Designing a nanobody against peptidylprolyl isomerase

Our target is a peptidylprolyl isomerase from leotiomyceta: MGVTRKVLKEGNGTDKPKKGDEVTIEYTGNLYDEAQASNNYRGKHFDSSKGRGDFQTKIGVGKVIRGWDEGVTQMSLGERSILTITGDYAYGDSGFPGLIPPNATLIFEVELKGINNKKA

Our starting nanobody, numbered sequentially along its chain, is: QLQLVESGGGLVQAGGSLRLSCTASGSTIAMGWFRQGPGKEREFVASIRWSSGSTYYADSVKGRFTISRDNAKNTLYLQMNSLKSEDTAVYYCAAISGVPRNPTLIHWGKGTRVTVSS

Modelled complex:
């Protein structure tokens, strides 16, 4: 439960974000779909950083959903991973209907491209 | 940071109408309204995808409430008609930011109180 991580491309193994670091991330978000098991369970697309520039945020401090705070801090610089995030670590019972159903499990493909001034 | 400023709440008699507004300080992917009644959990009311204008409503408000937007004013509206005592709640504007930075965070307004009296 919570967040699980499947590494698609390993990072450098040594530089990991700490609480309060600014991370630079490229991501794509999909709803979980059991029928898409062969595609890392990536169902309906709901958001992506592609075409809008990389996403920057302080991590570990509640500025993003809990699954990102806990999942991204386990990644190393340059890593690309699938984060599977249960609803209680994402948008919860409320969801955002019309975009994110109540209690939806989310699939994020995340590439950690920077930690503060360090780049991959 | 995306800022959301609600207005339009107040006291209204059952059967009456009220219009809520919410002005966003930046771009959004979607905006909507949630509400929390006395002793209840927060519940979804209505949403609109910002670019397409596609709307979505909770069953309890379909046919009575209309969500809309004004792109030029970056403002979300909720027209509430045929109000019932069950509609009494604090109404929250909510948004998912569209650009740039923080698309994974729901932004919440402070809320505006609606009281429907019999």

Every structure and binding outcome here is a computer prediction, not a measurement.

We begin with G32R, P100G, N102H and L105I, on a binder the model cannot place reliably. The predicted binding call is weakened. This design has no dependable pose either, so contacts offer no explanation. The starting sequence remains the template, meaning our best design so far.

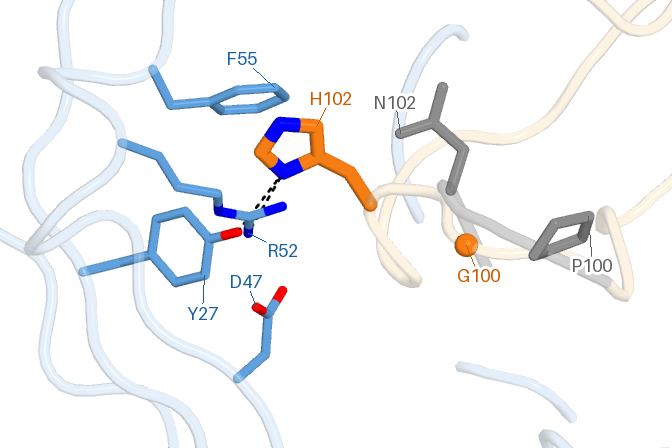
P100G and N102H are overlaid near target Y27, D47, R52 and F55, with old side chains gray, new ones orange and target residues blue. Throughout, dashed lines are the polar contacts of just the one model drawn; the text follows the consensus of the predictions, so the two can differ.

Next come A30I, T104P and I106M, again with no known contacts beforehand. The verdict is improved predicted binding, and this becomes the template. A pose emerges: I30 rests on target F96, G98 and L99, and M106 on target Y91 and F96. P104 meets target Y27 and F108, while its backbone hydrogen-bonds to target Y91. Together, these nonpolar side chains plausibly suit an aromatic surface.

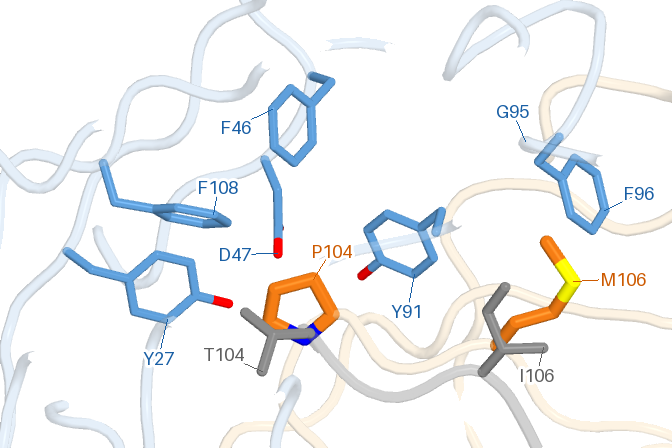
T104P and I106M are shown with target Y27, Y91, F96 and F108.

Now consider I30V, V99F, P100A and P104T. I30 and P104 make the contacts just described, while V99 and P100 meet target R52. Computed binding is weaker. V30 loses target G98, and T104 keeps the hydrogen bond but not the aromatic packing. Contact with target R52 also fades, so several losses may add up.

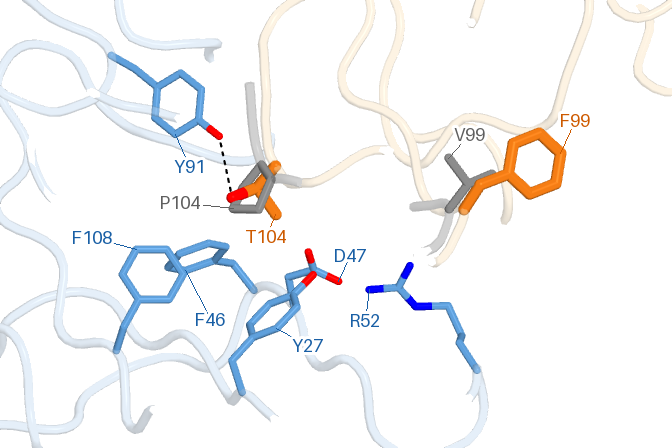
P104T and V99F are shown with target Y27, R52, Y91 and F108.

In the template, R49 lies against target L99, near the like charge of target K44, and R101 grazes target F55 and Q56. The mutations R49H and R101Y are predicted to reduce affinity. No reliable pose remains, so we cannot tell which is responsible.

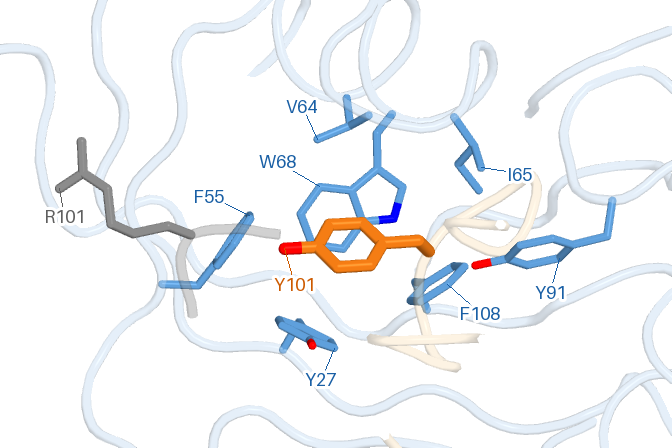
R101Y is laid onto the template pose near target F55, V64 and W68.

We evaluate R49N and R101W together with P103L, which replaces a proline resting on target F55 and V64. This design is predicted to bind more weakly than the template. Its placement is again uncertain. An aromatic residue at binder position 101 may fit poorly, although both attempts also remove R49.

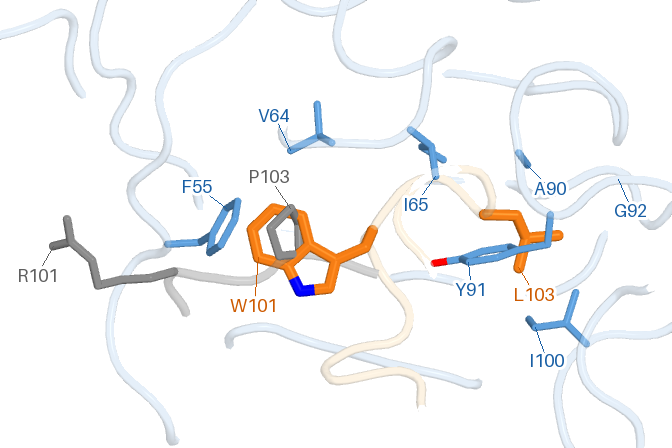
R101W and P103L are laid onto the template pose near target F55, V64 and Y91.

Take G98K, R101G, N102G and P103V. The binder's G98 backbone bonds to target R52, R101 and N102 brush target F55, and P103 leans on it. The predicted call is improved, and all four carry forward. K98 keeps the backbone bond, G101 gains one to target Y27, and V103 settles against that tyrosine. The glycines may let the loop bend into a closer fit.

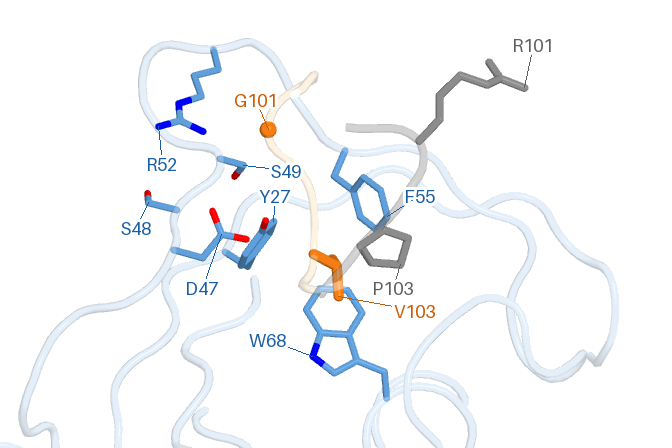
P103V and R101G are shown with target Y27, D47, R52 and F55.

With A94L, G101M and P104V, we alter contacts with target F96, Y27 and F108, respectively. The verdict is sharply reduced predicted binding, with no trustworthy pose. Glycine allows unusual backbone angles and proline restricts them, so replacing both could reshape the loop.

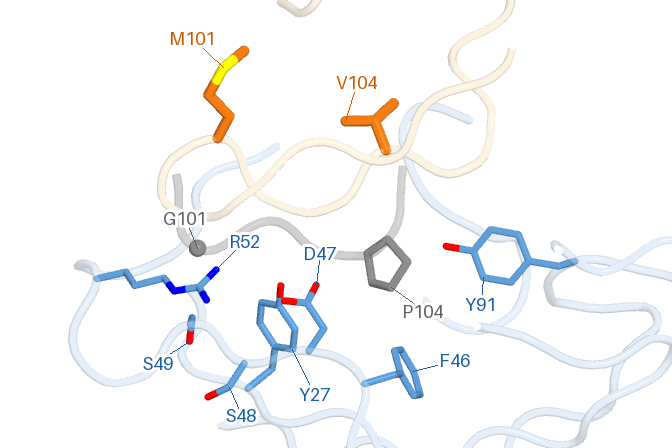
P104V and G101M are laid onto the template pose near target Y27, D47 and Y91.

I29T and Y56D change an isoleucine against target L99 and a tyrosine against target P97 and G98. Here we compute weaker binding. T29 has no lasting contact, D56 only skims its partners, and K98 loses its bond to target R52. Smaller, more polar side chains probably cover this nonpolar target loop less well.

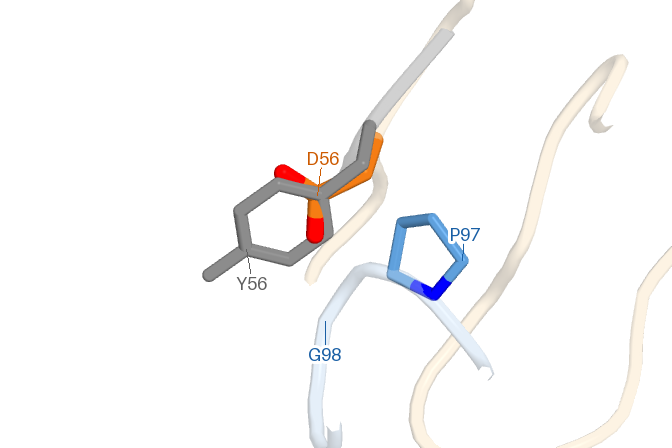
Y56D is shown with target P97 and G98.

G102E and V103Y replace a glycine lightly touching target Y27 and D47 and the valine on target Y27. These mutations lower predicted affinity. Y103 now rests on target F55, E102 grazes it, and P104 loses target F108. The larger residues appear to displace the loop.

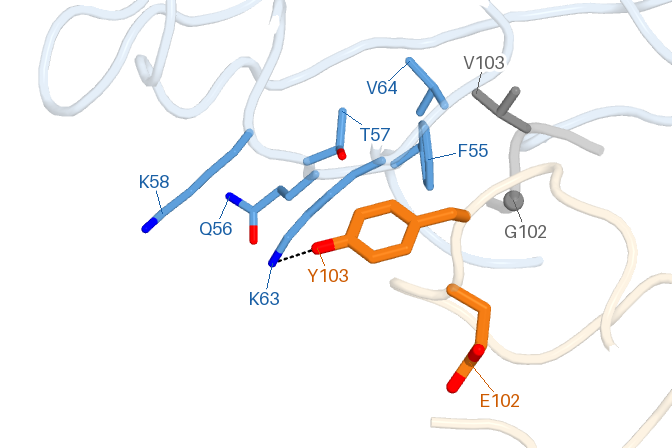
V103Y and G102E are shown near target F55, K63 and V64, with the old binder overlaid.

We evaluate G102D and V103L at those same sites, adding A94G where alanine meets target F96. This design is expected to bind more weakly than the template. Without a reliable pose, the cause stays open.

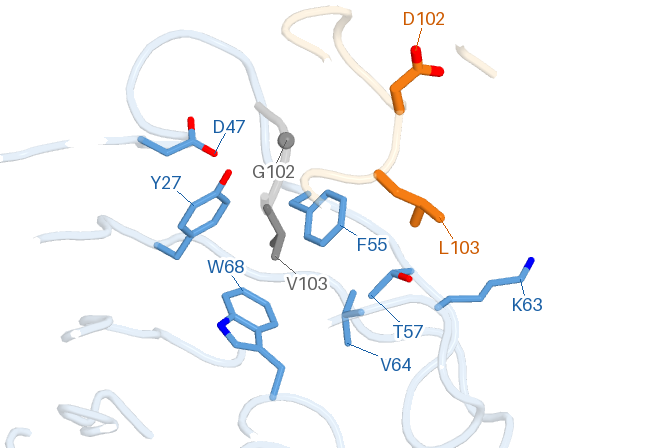
V103L and G102D are laid onto the template pose near target Y27, D47 and F55.

Now we make V99K and L105M. V99 has no stable partner, while L105 lies against target K63 and V64. The predicted call is greatly improved, and this becomes the template. K99 still lacks a steady contact, and M105 lies against target F55 and V64. Nearby, G101 gains a backbone bond to target R52, and V103 reaches target L99 and I100. Flexible methionine may help the loop seat itself, but we cannot separate its effect from the lysine's.

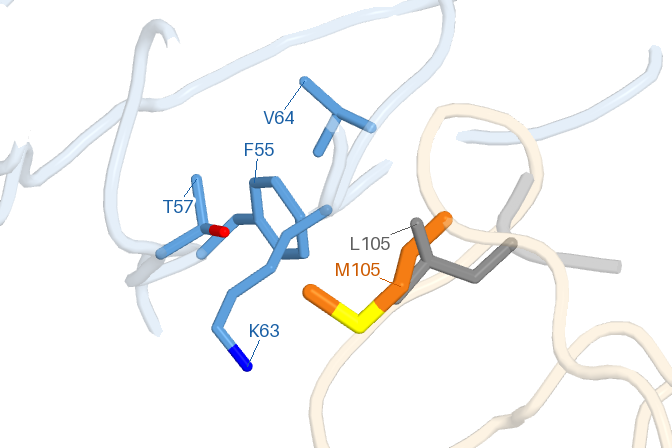
L105M is shown with target F55, T57, K63 and V64.

Consider G32E, R49M, Y56L and G101Q. G32 grazes target F96, R49 bonds to the backbone of target G98, Y56 covers target P97 and G98, and G101 bonds to target R52. The verdict is much reduced predicted binding. The model finds no convincing placement, perhaps because side chains intrude where the glycines left room.

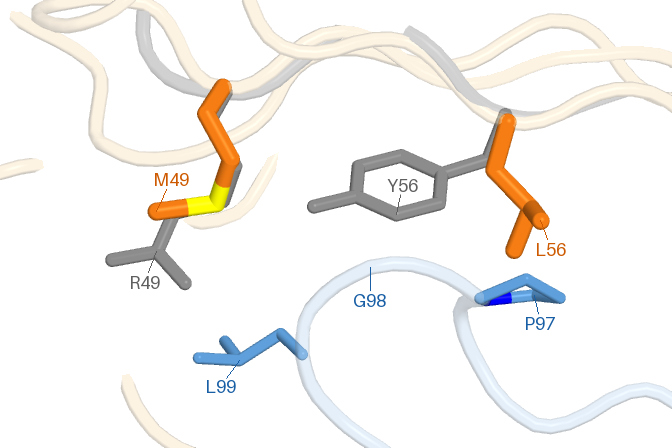
Y56L and R49M are laid onto the template pose near target P97, G98 and L99.

A94L and I96T change two residues touching target F96, with I96 also meeting target Y91. Computed binding is far weaker, and the pose changes. L94 still reaches target F96, but T96 makes only glancing contacts. Lost hydrophobic packing, extra bulk at binder position 94, or both could explain this.

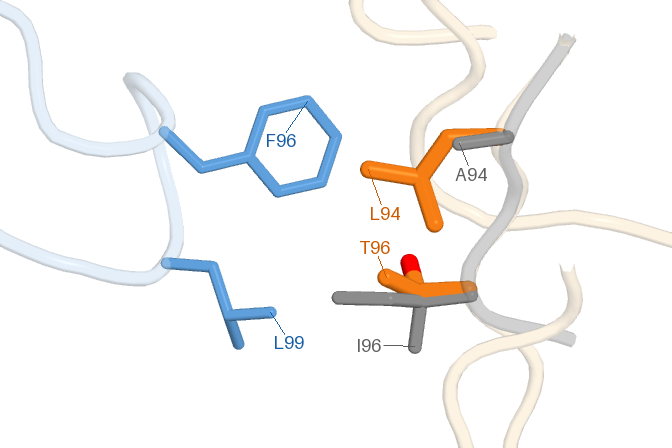
I96T and A94L are shown near target F96 and L99, with the old binder overlaid.

Next are I29Y, R49H, I96F and K98Q. I29 skims target D47 and L99, K98 skims target R52, and R49 and I96 have the partners we just saw. These mutations greatly reduce predicted affinity. H49 keeps its hydrogen bond, Q98 gains one, and the new phenylalanine contacts target Y91, F96 and L99. However, G101 loses its bond to target R52, and V103 loses target L99 and I100. Local gains seem to come at the expense of the loop's fit.

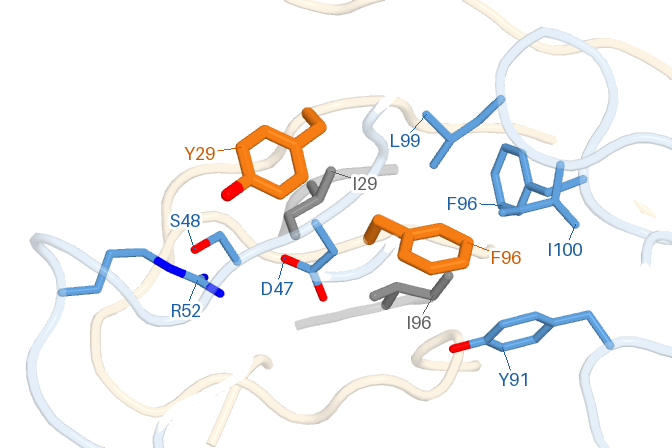
I96F and I29Y are shown with target D47, R52, Y91 and F96.

We evaluate R49H with Y56W, where arginine bonds to target G98 and tyrosine covers target P97 and G98. This design is predicted to bind more weakly. W56 keeps the same partners, but H49 has no lasting contact, F34 loses target S94, and V103 loses target L99. The missing bond or a shift around the larger ring may be responsible.

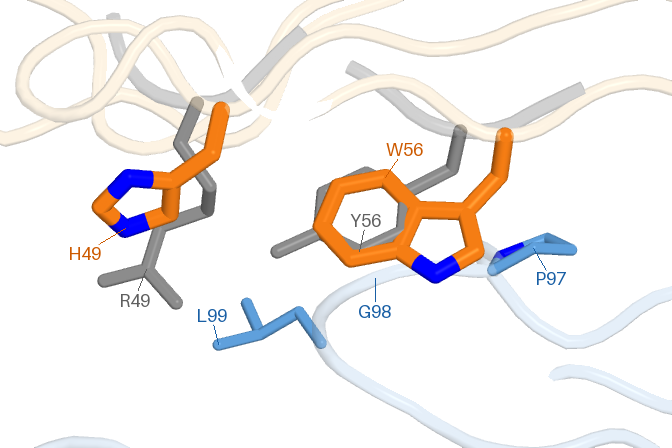
Y56W and R49H are shown with target P97, G98 and L99.

I96Q and M106I replace two residues that both press against target Y91 and F96. The predicted call is greatly weakened, with no settled pose. A polar amide and a branched replacement for methionine may together fit these rings poorly.

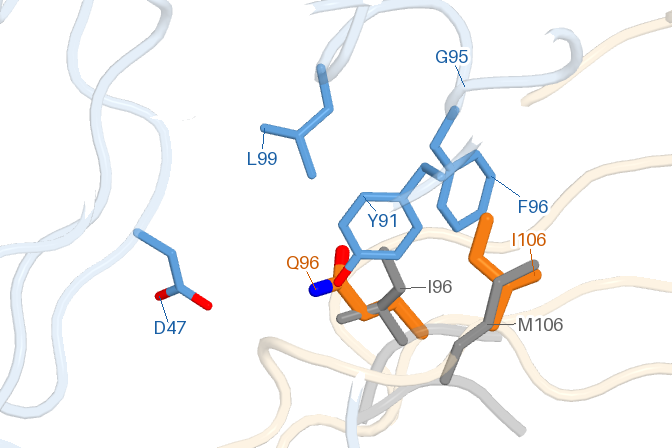
M106I and I96Q are shown with target Y91, F96 and L99.

G101A and V103I each add one carbon. G101 bonds to target R52, while V103 nestles among target F46, D47, Y91, L99 and I100, its backbone bonding to target D47 and Y91. The verdict is greatly reduced predicted binding. A101 loses its bond, I103 bonds to target Y27 instead, and P104 loses target Y27 and F108. This suggests the loop has very little spare room.

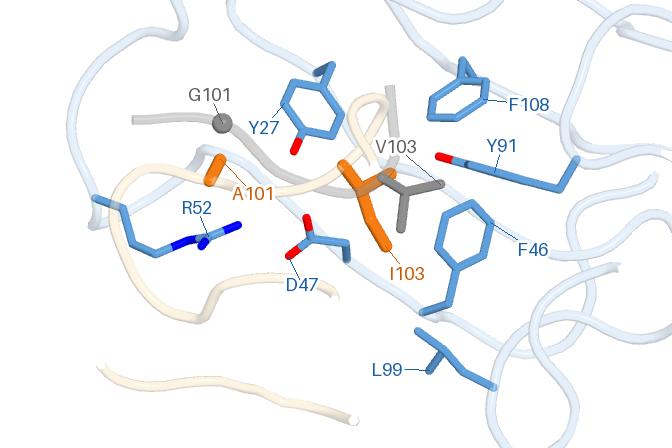
V103I and G101A are shown with target Y27, F46, D47 and R52.

G32F, R49Q and V103R change the glycine beside target F96, the arginine bonded to target G98, and that enclosed valine. Computed binding is far weaker, and no pose is dependable. A long, charged side chain probably suits the valine's largely hydrophobic pocket badly, though the other mutations may contribute.

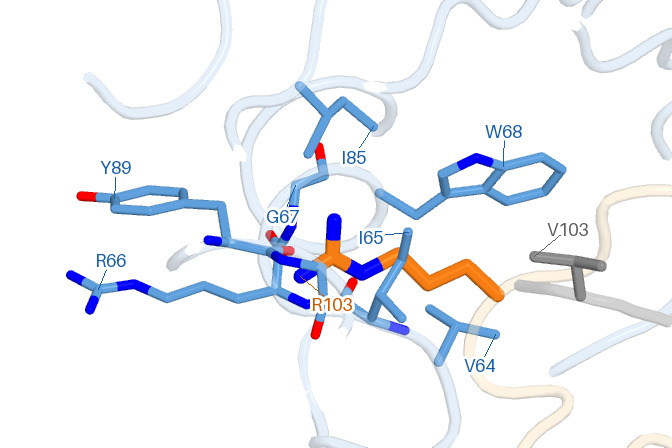
V103R is laid onto the template pose near target V64, I65 and W68.

Now take I30W, A94I and M105D. I30 and A94 both contact target F96, and M105 contacts target F55 and V64. These mutations sharply reduce predicted affinity and leave the placement unresolved. Crowding around target F96 and putting a charge against nonpolar residues are both plausible causes.

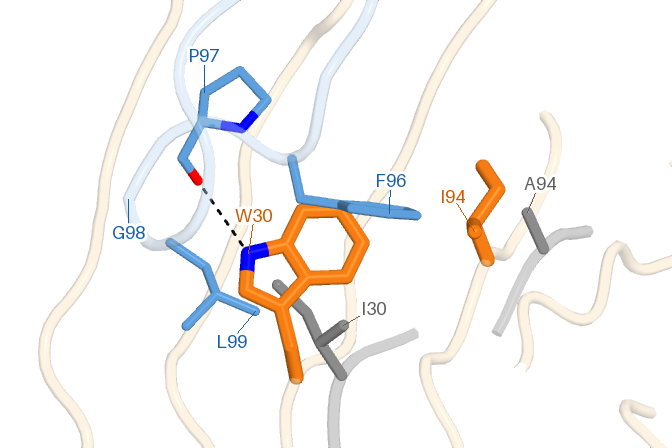
I30W and A94I are shown with target F96, P97, G98 and L99.

The best design overall carries A30I, G98K, V99K, R101G, N102G, P103V, T104P, L105M and I106M. It is predicted to bind far better than the start, with moderate confidence in its interface.

Its sequence is: QLQLVESGGGLVQAGGSLRLSCTASGSTIIMGWFRQGPGKEREFVASIRWSSGSTYYADSVKGRFTISRDNAKNTLYLQMNSLKSEDTAVYYCAAISKKPGGVPMMHWGKGTRVTVSS

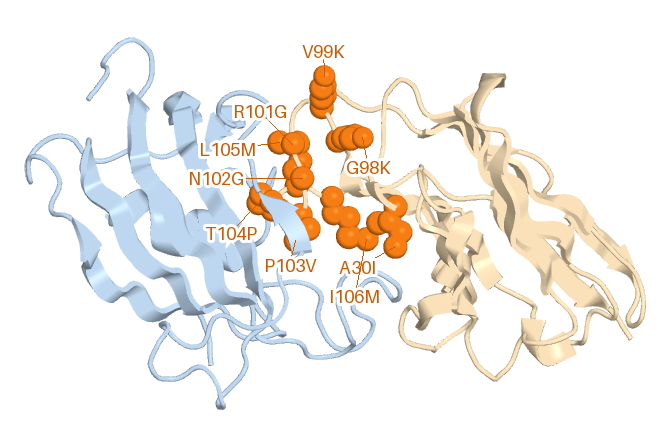
The whole final complex has the target in pale blue, the binder in pale orange, and side chains that differ from the start as orange spheres.

So what does this target want? Mutations always came in groups, so preferences at single positions are inferences. The predictions favor a compact binder loop in the target's aromatic pocket: glycine at 101, valine at 103 against target F46 and Y91, and proline at 104 among target Y27, F55, V64, W68 and F108, with a backbone bond to target I65. Beside these, they favor methionine at 105 against target F55 and V64.

They also favor hydrophobic cover around target F96, supplied by binder I30, F34, A94, I96 and M106, with binder Y56 on target P97 and binder R49 bonding to the backbone of target G98. They argue against extra bulk at binder positions 32, 94, 101 and 103, against polar or charged replacements at 96 and 105, and against new contacts that pull the loop from its pocket.